# A helical minibinder against a phosphoesterase

A phenylalanine on a loop of the target, a phosphoesterase, is the landmark of this site: both the first and third helices of the 75-residue binder reach its ring. The structures and binding effects described here are all computed, and none is an experimental measurement.

Target sequence: MKIGVVSDTHDNLSAIREIFGRFVDEGVDTVIHLGDLISPFVARIVGELYKGKMYLVLGNNDGDRLFLREVLDKAGFELLRSPAELEIAGRKLAVMHEPVFVEALARSGFYDVVLYGHTHRTDLRLEAGTLVLNPGEACGYLTGKATYALLDLEALKAEIREV

Starting binder: QSRAREAVRVIIEAMRERGISEANVRDFEEALEGSPGPSPEEREVQRRMLFALMSGADEDDLLELARELRRLRSQ

This is the structural model for those sequences.
């Protein structure tokens, strides 16, 4: 099972349209957004572009949270507080916006995948059998590189893609 | 075995990073003790302890998990 992983879109509609268009074209039916979306109006646009399942982990800049929740609920998307745990396709994932205890989680043996955002920098590594992934910033504003990831849960492999 | 020991070390490190008192850290170490090979149930409680620390849980939440570990070990 391959899932889309994206973070720190920061209202960049051009990047959002491109990334979610690629998710649709590739048949991705589950997406994890690791936070800093930001606007509920952008969440509505995502819901028009993408009809699969999505989890949004709250980021530090996601401020209008009641309205955001209402929009996400209407799109059938799930809002998560950071940090959260998910189980998808028999894999256990720890997901967060701001990295908290990433190395500890990876070394613990309790998780198959640790996902985080916030830093706007990519991170892709296997630590003690646990895949650690930051897809980088989808917005491209801080690094000049707009990125997202595809995560293969069966293979425990990920691919970082540039927009 | 070495994976089980690493999980315990990781939990104890996380407790110290969260500022849990050394007296309570030693008590939690005792609750985690006796596991060169924890049962699946004990391992789940250990995971919940680490996640609670990650989430900023207080000492009362951790004490409940430690009681559960002791209960499982005494069965």
């Amino acid at each position: 099972m391959k899932i889309g992983v994206v973070s720190d879109t920061h209202d960049n509609l051009s990047a959002i349209r491109e990334i979610f268009g690629r998710f649709v074209d590739e048949g991705v039916d589950t997406v994890i957004h690791l936070g800093d979306l930001i606007s509920p109006f952008v969440a509505r646009i995502v819901g028009e572009l993408y009809k699969g399942k999505m989890y949004l982990v709250l980021g530090n800049n996601d401020g209008d949270r009641l309205f955001l929740r209402e929009v996400l609920d209407k799109a059938g998307f799930e809002l998560l507080r950071s940090p959260a745990e998910l189980e998808i396709a028999g894999r256990k994932l720890a997901v967060m916006h701001e990295p908290v205890f990433v190395e500890a989680l990876a070394r613990s043996g309790f998780y198959d995948v640790v996902l985080y955002g916030h830093t706007h920098r990519t991170d892709l590594r296997l630590e003690a059998g646990t895949l650690v992934l930051n897809p980088g910033e989808a917005c491209g504003y801080l690094t000049g590189k707009a990125t997202y990831a595809l995560l293969d849960l069966e293979a425990l492999k990920a691919e970082i893609r540039e927009v | 075995q070495s994976r089980a020991r690493e999980a315990v070390r990781v939990i104890i490190e996380a407790m110290r990073e969260r500022g849990i008192s050394e007296a309570n850290v030693r008590d939690f170490e005792e609750a985690l003790e006796g596991s060169p090979g924890p049962s699946p149930e004990e391992r789940e409680v250990q995971r919940r302890m680490l996640f609670a620390l990650m989430s900023g849980a207080d000492e009362d939440d951790l004490l409940e998990l430690a009681r559960e570990l002791r209960r499982l070990r005494s069965q």

That phenylalanine is the target's F110. In the starting model, binder helix 1 runs past it and along the target's A104, R107 and F101. Helix 3 covers F110, L105 and the stretch from P83 to E85. Each candidate is one binder mutation, chosen by a script and made on the incumbent, the best design so far.

1. Predicted affinity after V10I stands level with that of the incumbent. Valine in helix 1 rests on the target's A104 and R107, and isoleucine extends this to S108. Meanwhile, binder E6 stops packing against R107 and E13 loses its salt bridge to it, so gains and losses may cancel. Valine stays.

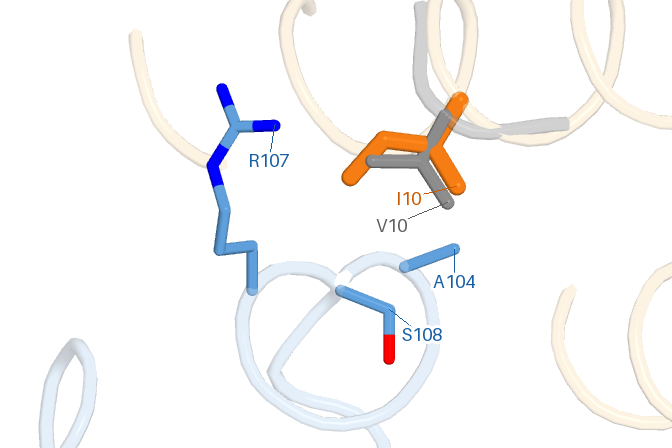
V10I beside target A104, R107 and S108, with the old side chain in gray, the new one in orange and target residues in blue. Throughout, dashed lines are the polar contacts of just the one model drawn; some don't hold up in repeat predictions, and the text doesn't count them.

2. Next to the incumbent, the A14V variant is predicted to bind better. This helix 1 position meets the target's F101 before and after, so no new partner is involved. Valine's extra methyl groups probably cover the aromatic ring more fully than alanine can. A14V is carried forward.

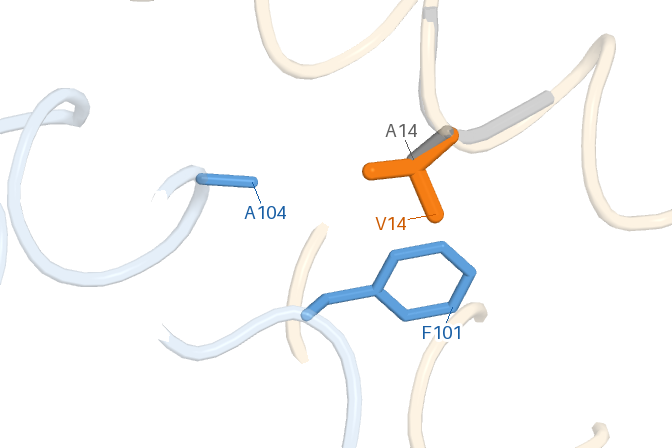
A14V with target F101 and A104.

3. The A4G change is neutral for modelled binding. Neither residue makes steady contact with the target. Glycine usually destabilizes a helix, but any such cost this near the start of helix 1 does not show. Alanine stays.

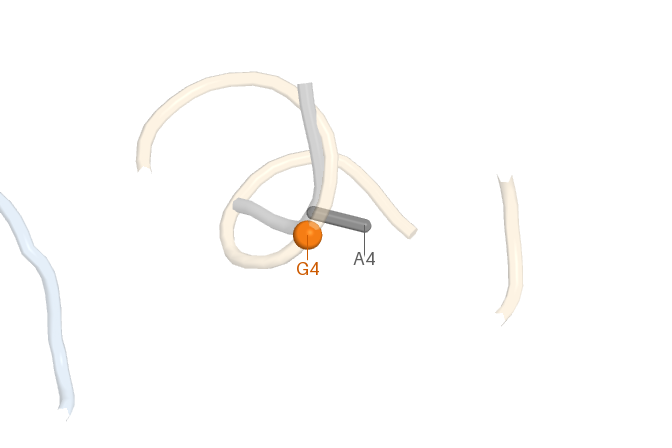
A4G, with no target residue near enough to draw.

4. Basically, Q46L moves predicted binding nowhere. Glutamine and leucine both lie against the target's F110 from helix 3. The nonpolar part of glutamine may already supply what the ring needs here, and it is retained.

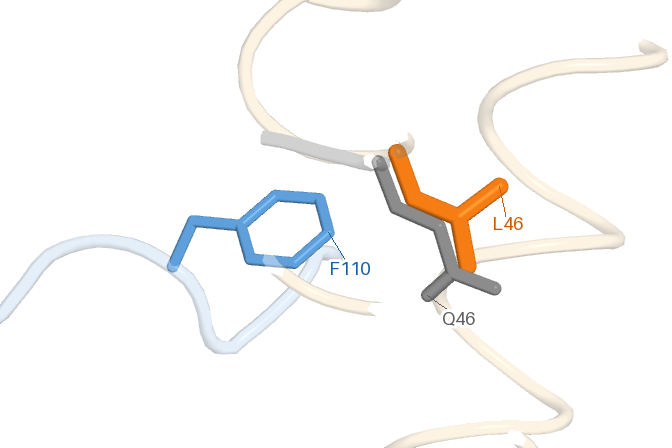
Q46L with target F110.

5. Computed affinity after F51L falls far below the incumbent's. The phenylalanine on helix 3 spreads across the target's P83, A84 and E85, whereas leucine reaches only E85. Hydrophobic character alone is evidently insufficient: this surface seems to need the reach and flat face of a ring. Phenylalanine stays.

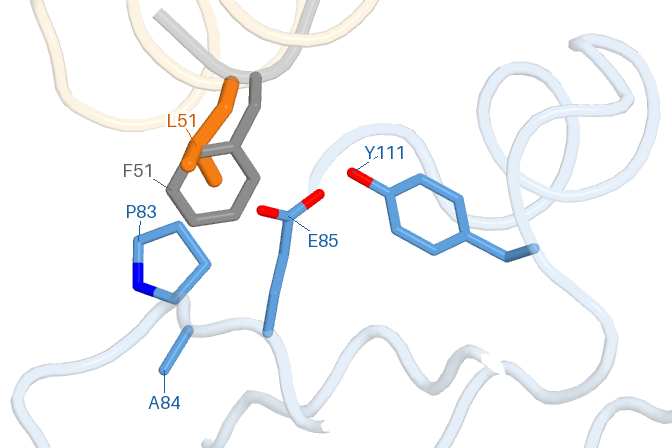
F51L with target P83, A84, E85 and Y111.

6. The E17D variant is expected to bind as well as the incumbent. Both acids, on helix 1, touch the target's F101, so shortening the side chain by a methylene leaves the contact in place. Glutamate is kept.

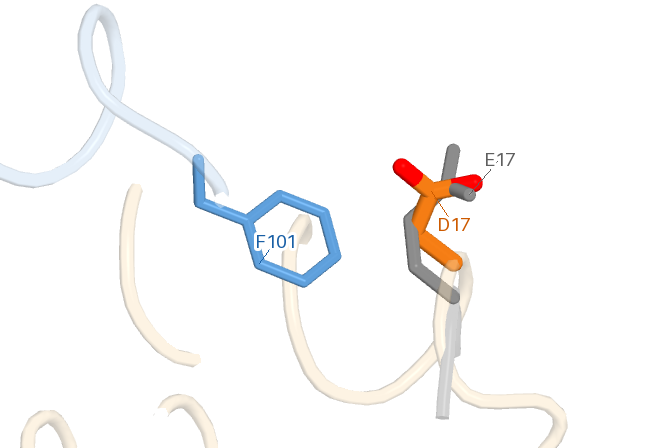
E17D with target F101.

7. The I11S change hurts predicted binding badly. In the incumbent, isoleucine only grazes the target's F110, and serine has no steady contact, a difference too small to explain the result. But other contacts shift too: binder A7 moves from F110 to S108, V10 loses R107 and S108, R3 picks up A128, and R47 picks up Y111. I would infer that the isoleucine helps seat helix 1 within the binder, a job for which serine is too small and polar. Isoleucine stays.

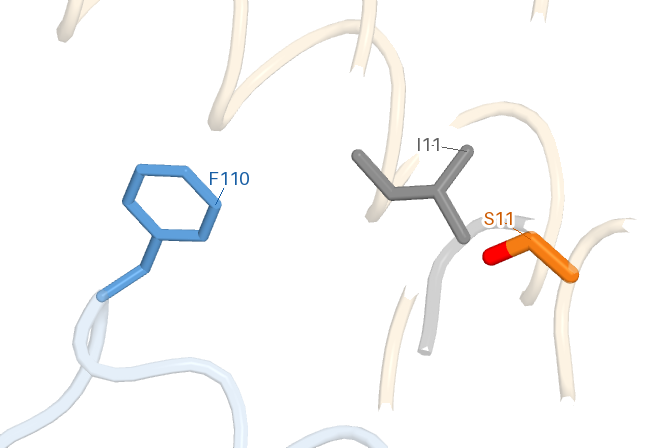
I11S with target F110.

8. M54V pushes modelled binding upward. In the incumbent, this helix 3 methionine lies on the target's P83 and L105. Valine keeps L105 and exchanges P83 for F101, while binder E6 stops packing against R107. A compact, branched side chain may suit the hydrophobic patch between F101 and L105, and it has less flexibility to give up on binding. The incumbent now carries A14V/M54V.

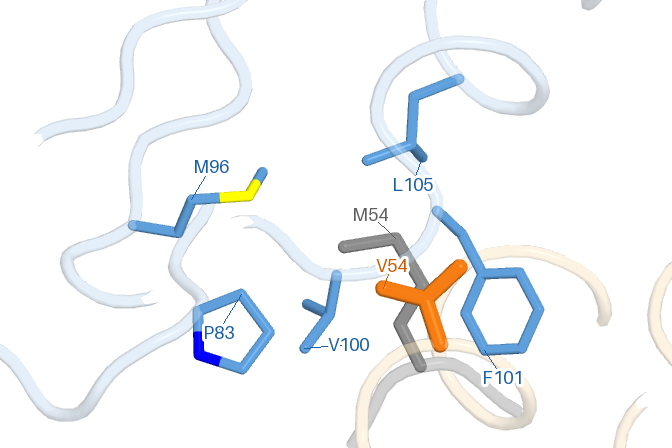
M54V with target P83, M96, V100, F101 and L105.

9. Predicted affinity after R47D stands below the incumbent's. Arginine on helix 3 forms a salt bridge with the target's E85 and leans on F110, though it sits near the like charge of K92. Aspartate reverses the arrangement, pairing with K92 and facing E85 acid to acid. It also keeps F110 and hydrogen-bonds to Y111. The E85 pairing appears to be the more valuable one, so arginine stays.

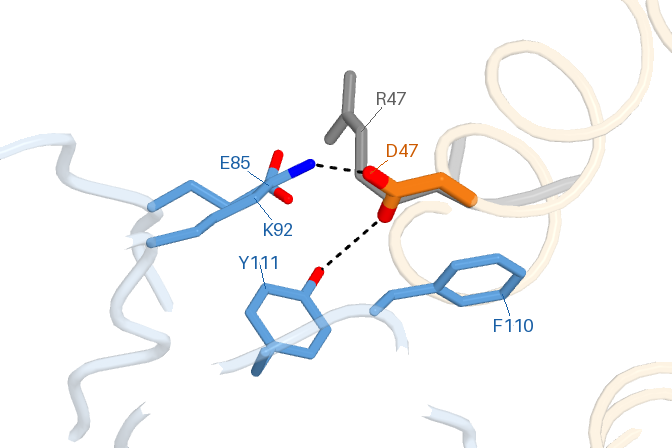
R47D with target E85, K92, F110 and Y111.

10. V10I, now on the A14V/M54V background, is again predicted to bind as well as the incumbent. This time valine already touches the target's A104, R107 and S108, and isoleucine loses S108, while binder R43 gains a hydrogen bond to the G109 backbone. The S108 contact thus comes and goes without a clear effect. Valine is retained.

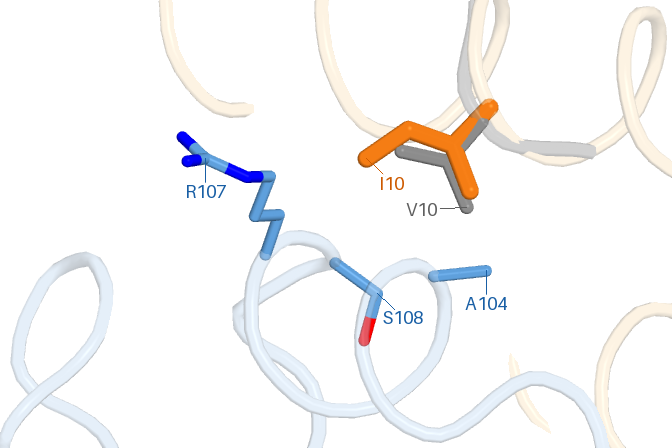
V10I with target A104, R107 and S108.

11. The D27E change is neutral for computed binding. The position is on helix 2, and neither acid holds a steady contact with the target, so the extra length has nothing to act on. Aspartate stays.

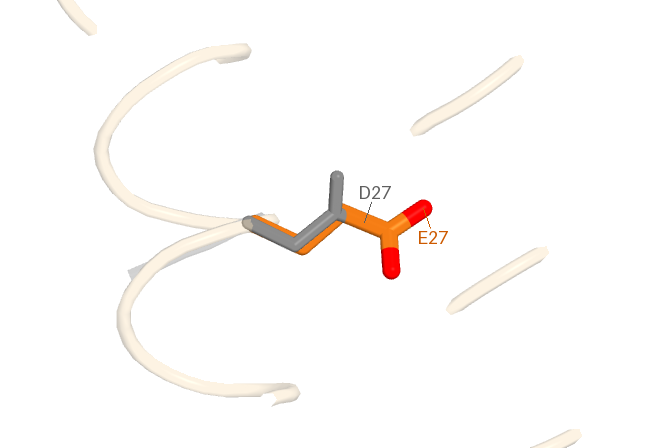
D27E, with no target residue within drawing range.

12. A7R leaves predicted binding essentially where it was. Alanine on helix 1 touches the target's F110, and arginine keeps this and adds S108. However, binder V10 loses S108 and Q46 loses F110, as though the long side chain merely takes over surface from its neighbours. Alanine is kept.

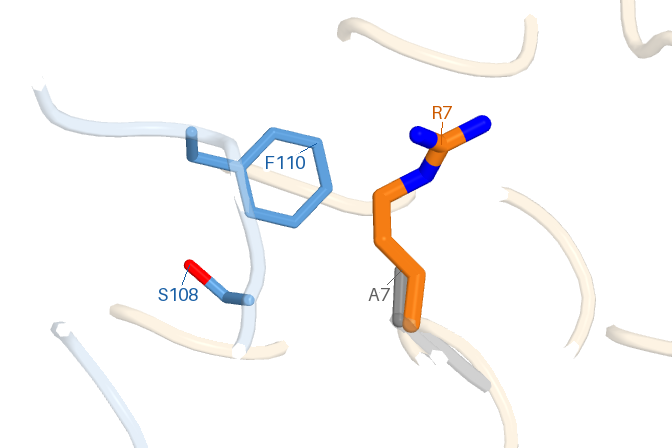
A7R with target S108 and F110.

13. Modelled affinity after R47Y is lower than the incumbent's. Tyrosine packs against the target's E85, F110 and Y111 and hydrogen-bonds to E85, but it cannot reproduce arginine's salt bridge. Neither broader packing nor relief from the like charge of K92 makes up the difference. Together with R47D, this suggests that a positive charge facing E85 is what counts. Arginine stays.

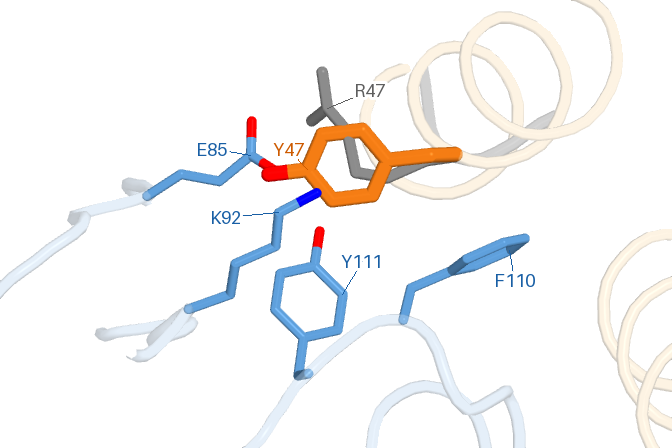
R47Y with target E85, K92, F110 and Y111.

14. Next to the incumbent, the F51R variant is predicted to bind worse. Arginine packs against the target's E85, forms a salt bridge with it and hydrogen-bonds to the P83 backbone, while binder E6 regains its packing on R107. Phenylalanine's packing on P83 and A84 is lost, just as it was with leucine. The new polar bonds apparently cannot replace that coverage, and phenylalanine is retained.

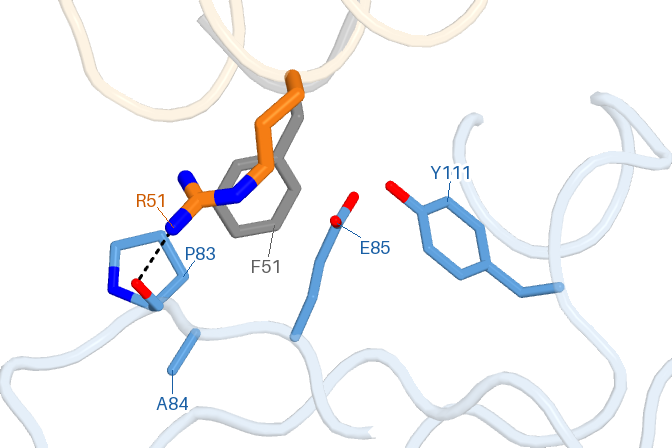
F51R with target P83, A84, E85 and Y111.

15. The E6R change is neutral for predicted binding. Glutamate on helix 1 forms a salt bridge with the target's R107, whereas arginine hydrogen-bonds to that residue's backbone. Since reversing the charge is tolerated, either the bridge contributes little or the new bond compensates. Glutamate stays.

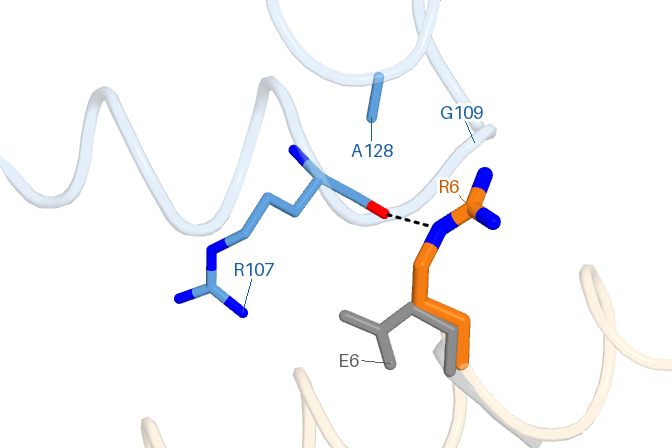
E6R with target R107, G109 and A128.

16. R3P moves computed binding neither up nor down. Neither side chain engages the target steadily. Proline is often tolerated in the first turn of a helix, where its missing amide hydrogen is not needed, which may be why it costs nothing here. Arginine is kept.

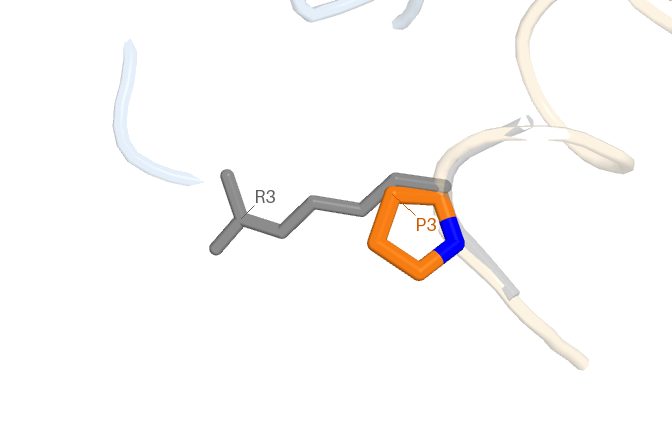
R3P, with no target residue close enough to show.

17. Predicted affinity after E17D, now with V54 in place, is again level with the incumbent's. Aspartate keeps glutamate's contact with the target's F101, and binder E6 resumes packing on R107 without evident benefit. Glutamate stays.

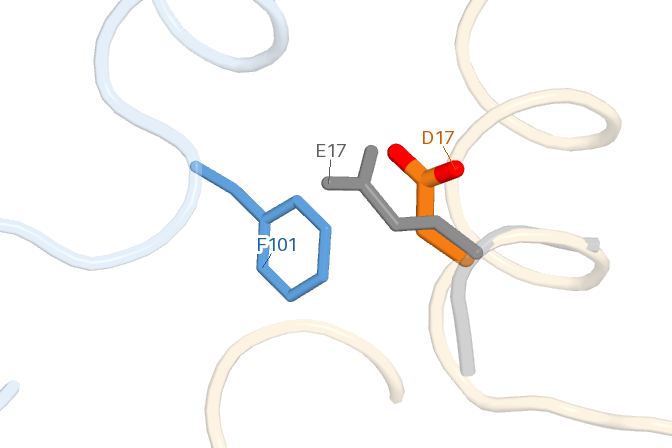
E17D with target F101.

18. The E17T variant and the incumbent are expected to bind about equally well. Threonine touches the target's F101, as both acids do. Neither length nor negative charge seems to matter much for this contact, and glutamate is retained.

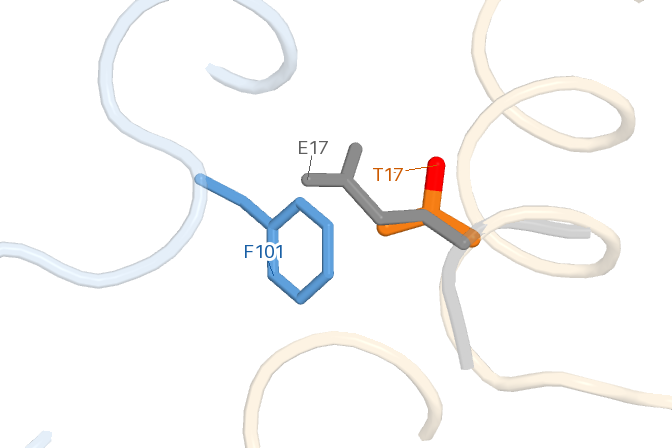
E17T with target F101.

19. The R18V change is neutral for modelled binding. Arginine and valine both meet the target's F101 from helix 1. Although valine helps against the same ring from position 14, it brings no gain here, and the contacts do not say why. Arginine stays.

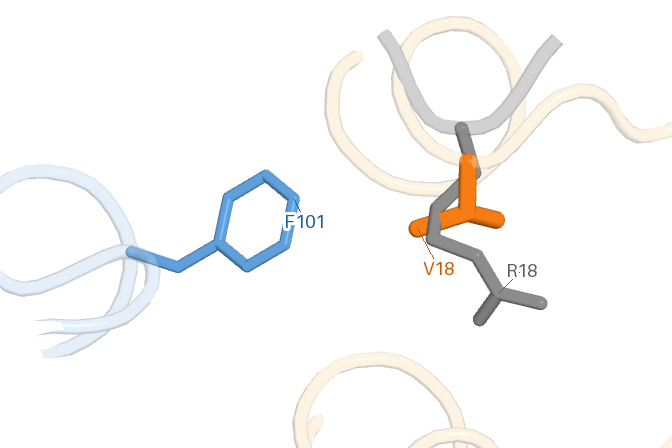
R18V with target F101.

The best design overall is A14V/M54V, which is predicted to bind far better than the starting binder, with a confidently modelled interface. Each mutation helped in its own step, and both place a valine against the target's F101, one from helix 1 and one from helix 3.

Final binder: QSRAREAVRVIIEVMRERGISEANVRDFEEALEGSPGPSPEEREVQRRMLFALVSGADEDDLLELARELRRLRSQ

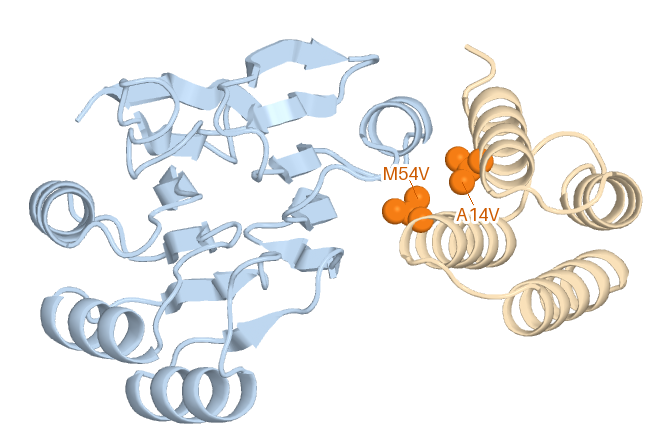
The final complex, with the target in pale blue, the binder in pale orange and the side chains that differ from the start as orange spheres.

What the predictions favor against this target is close hydrophobic fit, supported by a well-placed charge. They favor compact, branched side chains at binder positions 14 and 54, around the target's F101 and L105. They also favor phenylalanine at 51, spanning P83 to E85, and arginine at 47, paired with E85 and leaning on F110. Isoleucine at 11 is worth keeping despite its slight direct contact, probably as support for helix 1. Binder L50 lies on L105 and F110, but it was never varied, so its contribution is untested.

Binder positions 6, 7, 10, 17, 18 and 46 touch the target yet accept the substitutions tried, as do 3, 4 and 27, which make no steady contact. The predictions argue against giving up the ring at 51, removing the positive charge at 47 or putting a small polar residue at 11, even when the change brings new contacts or hydrogen bonds.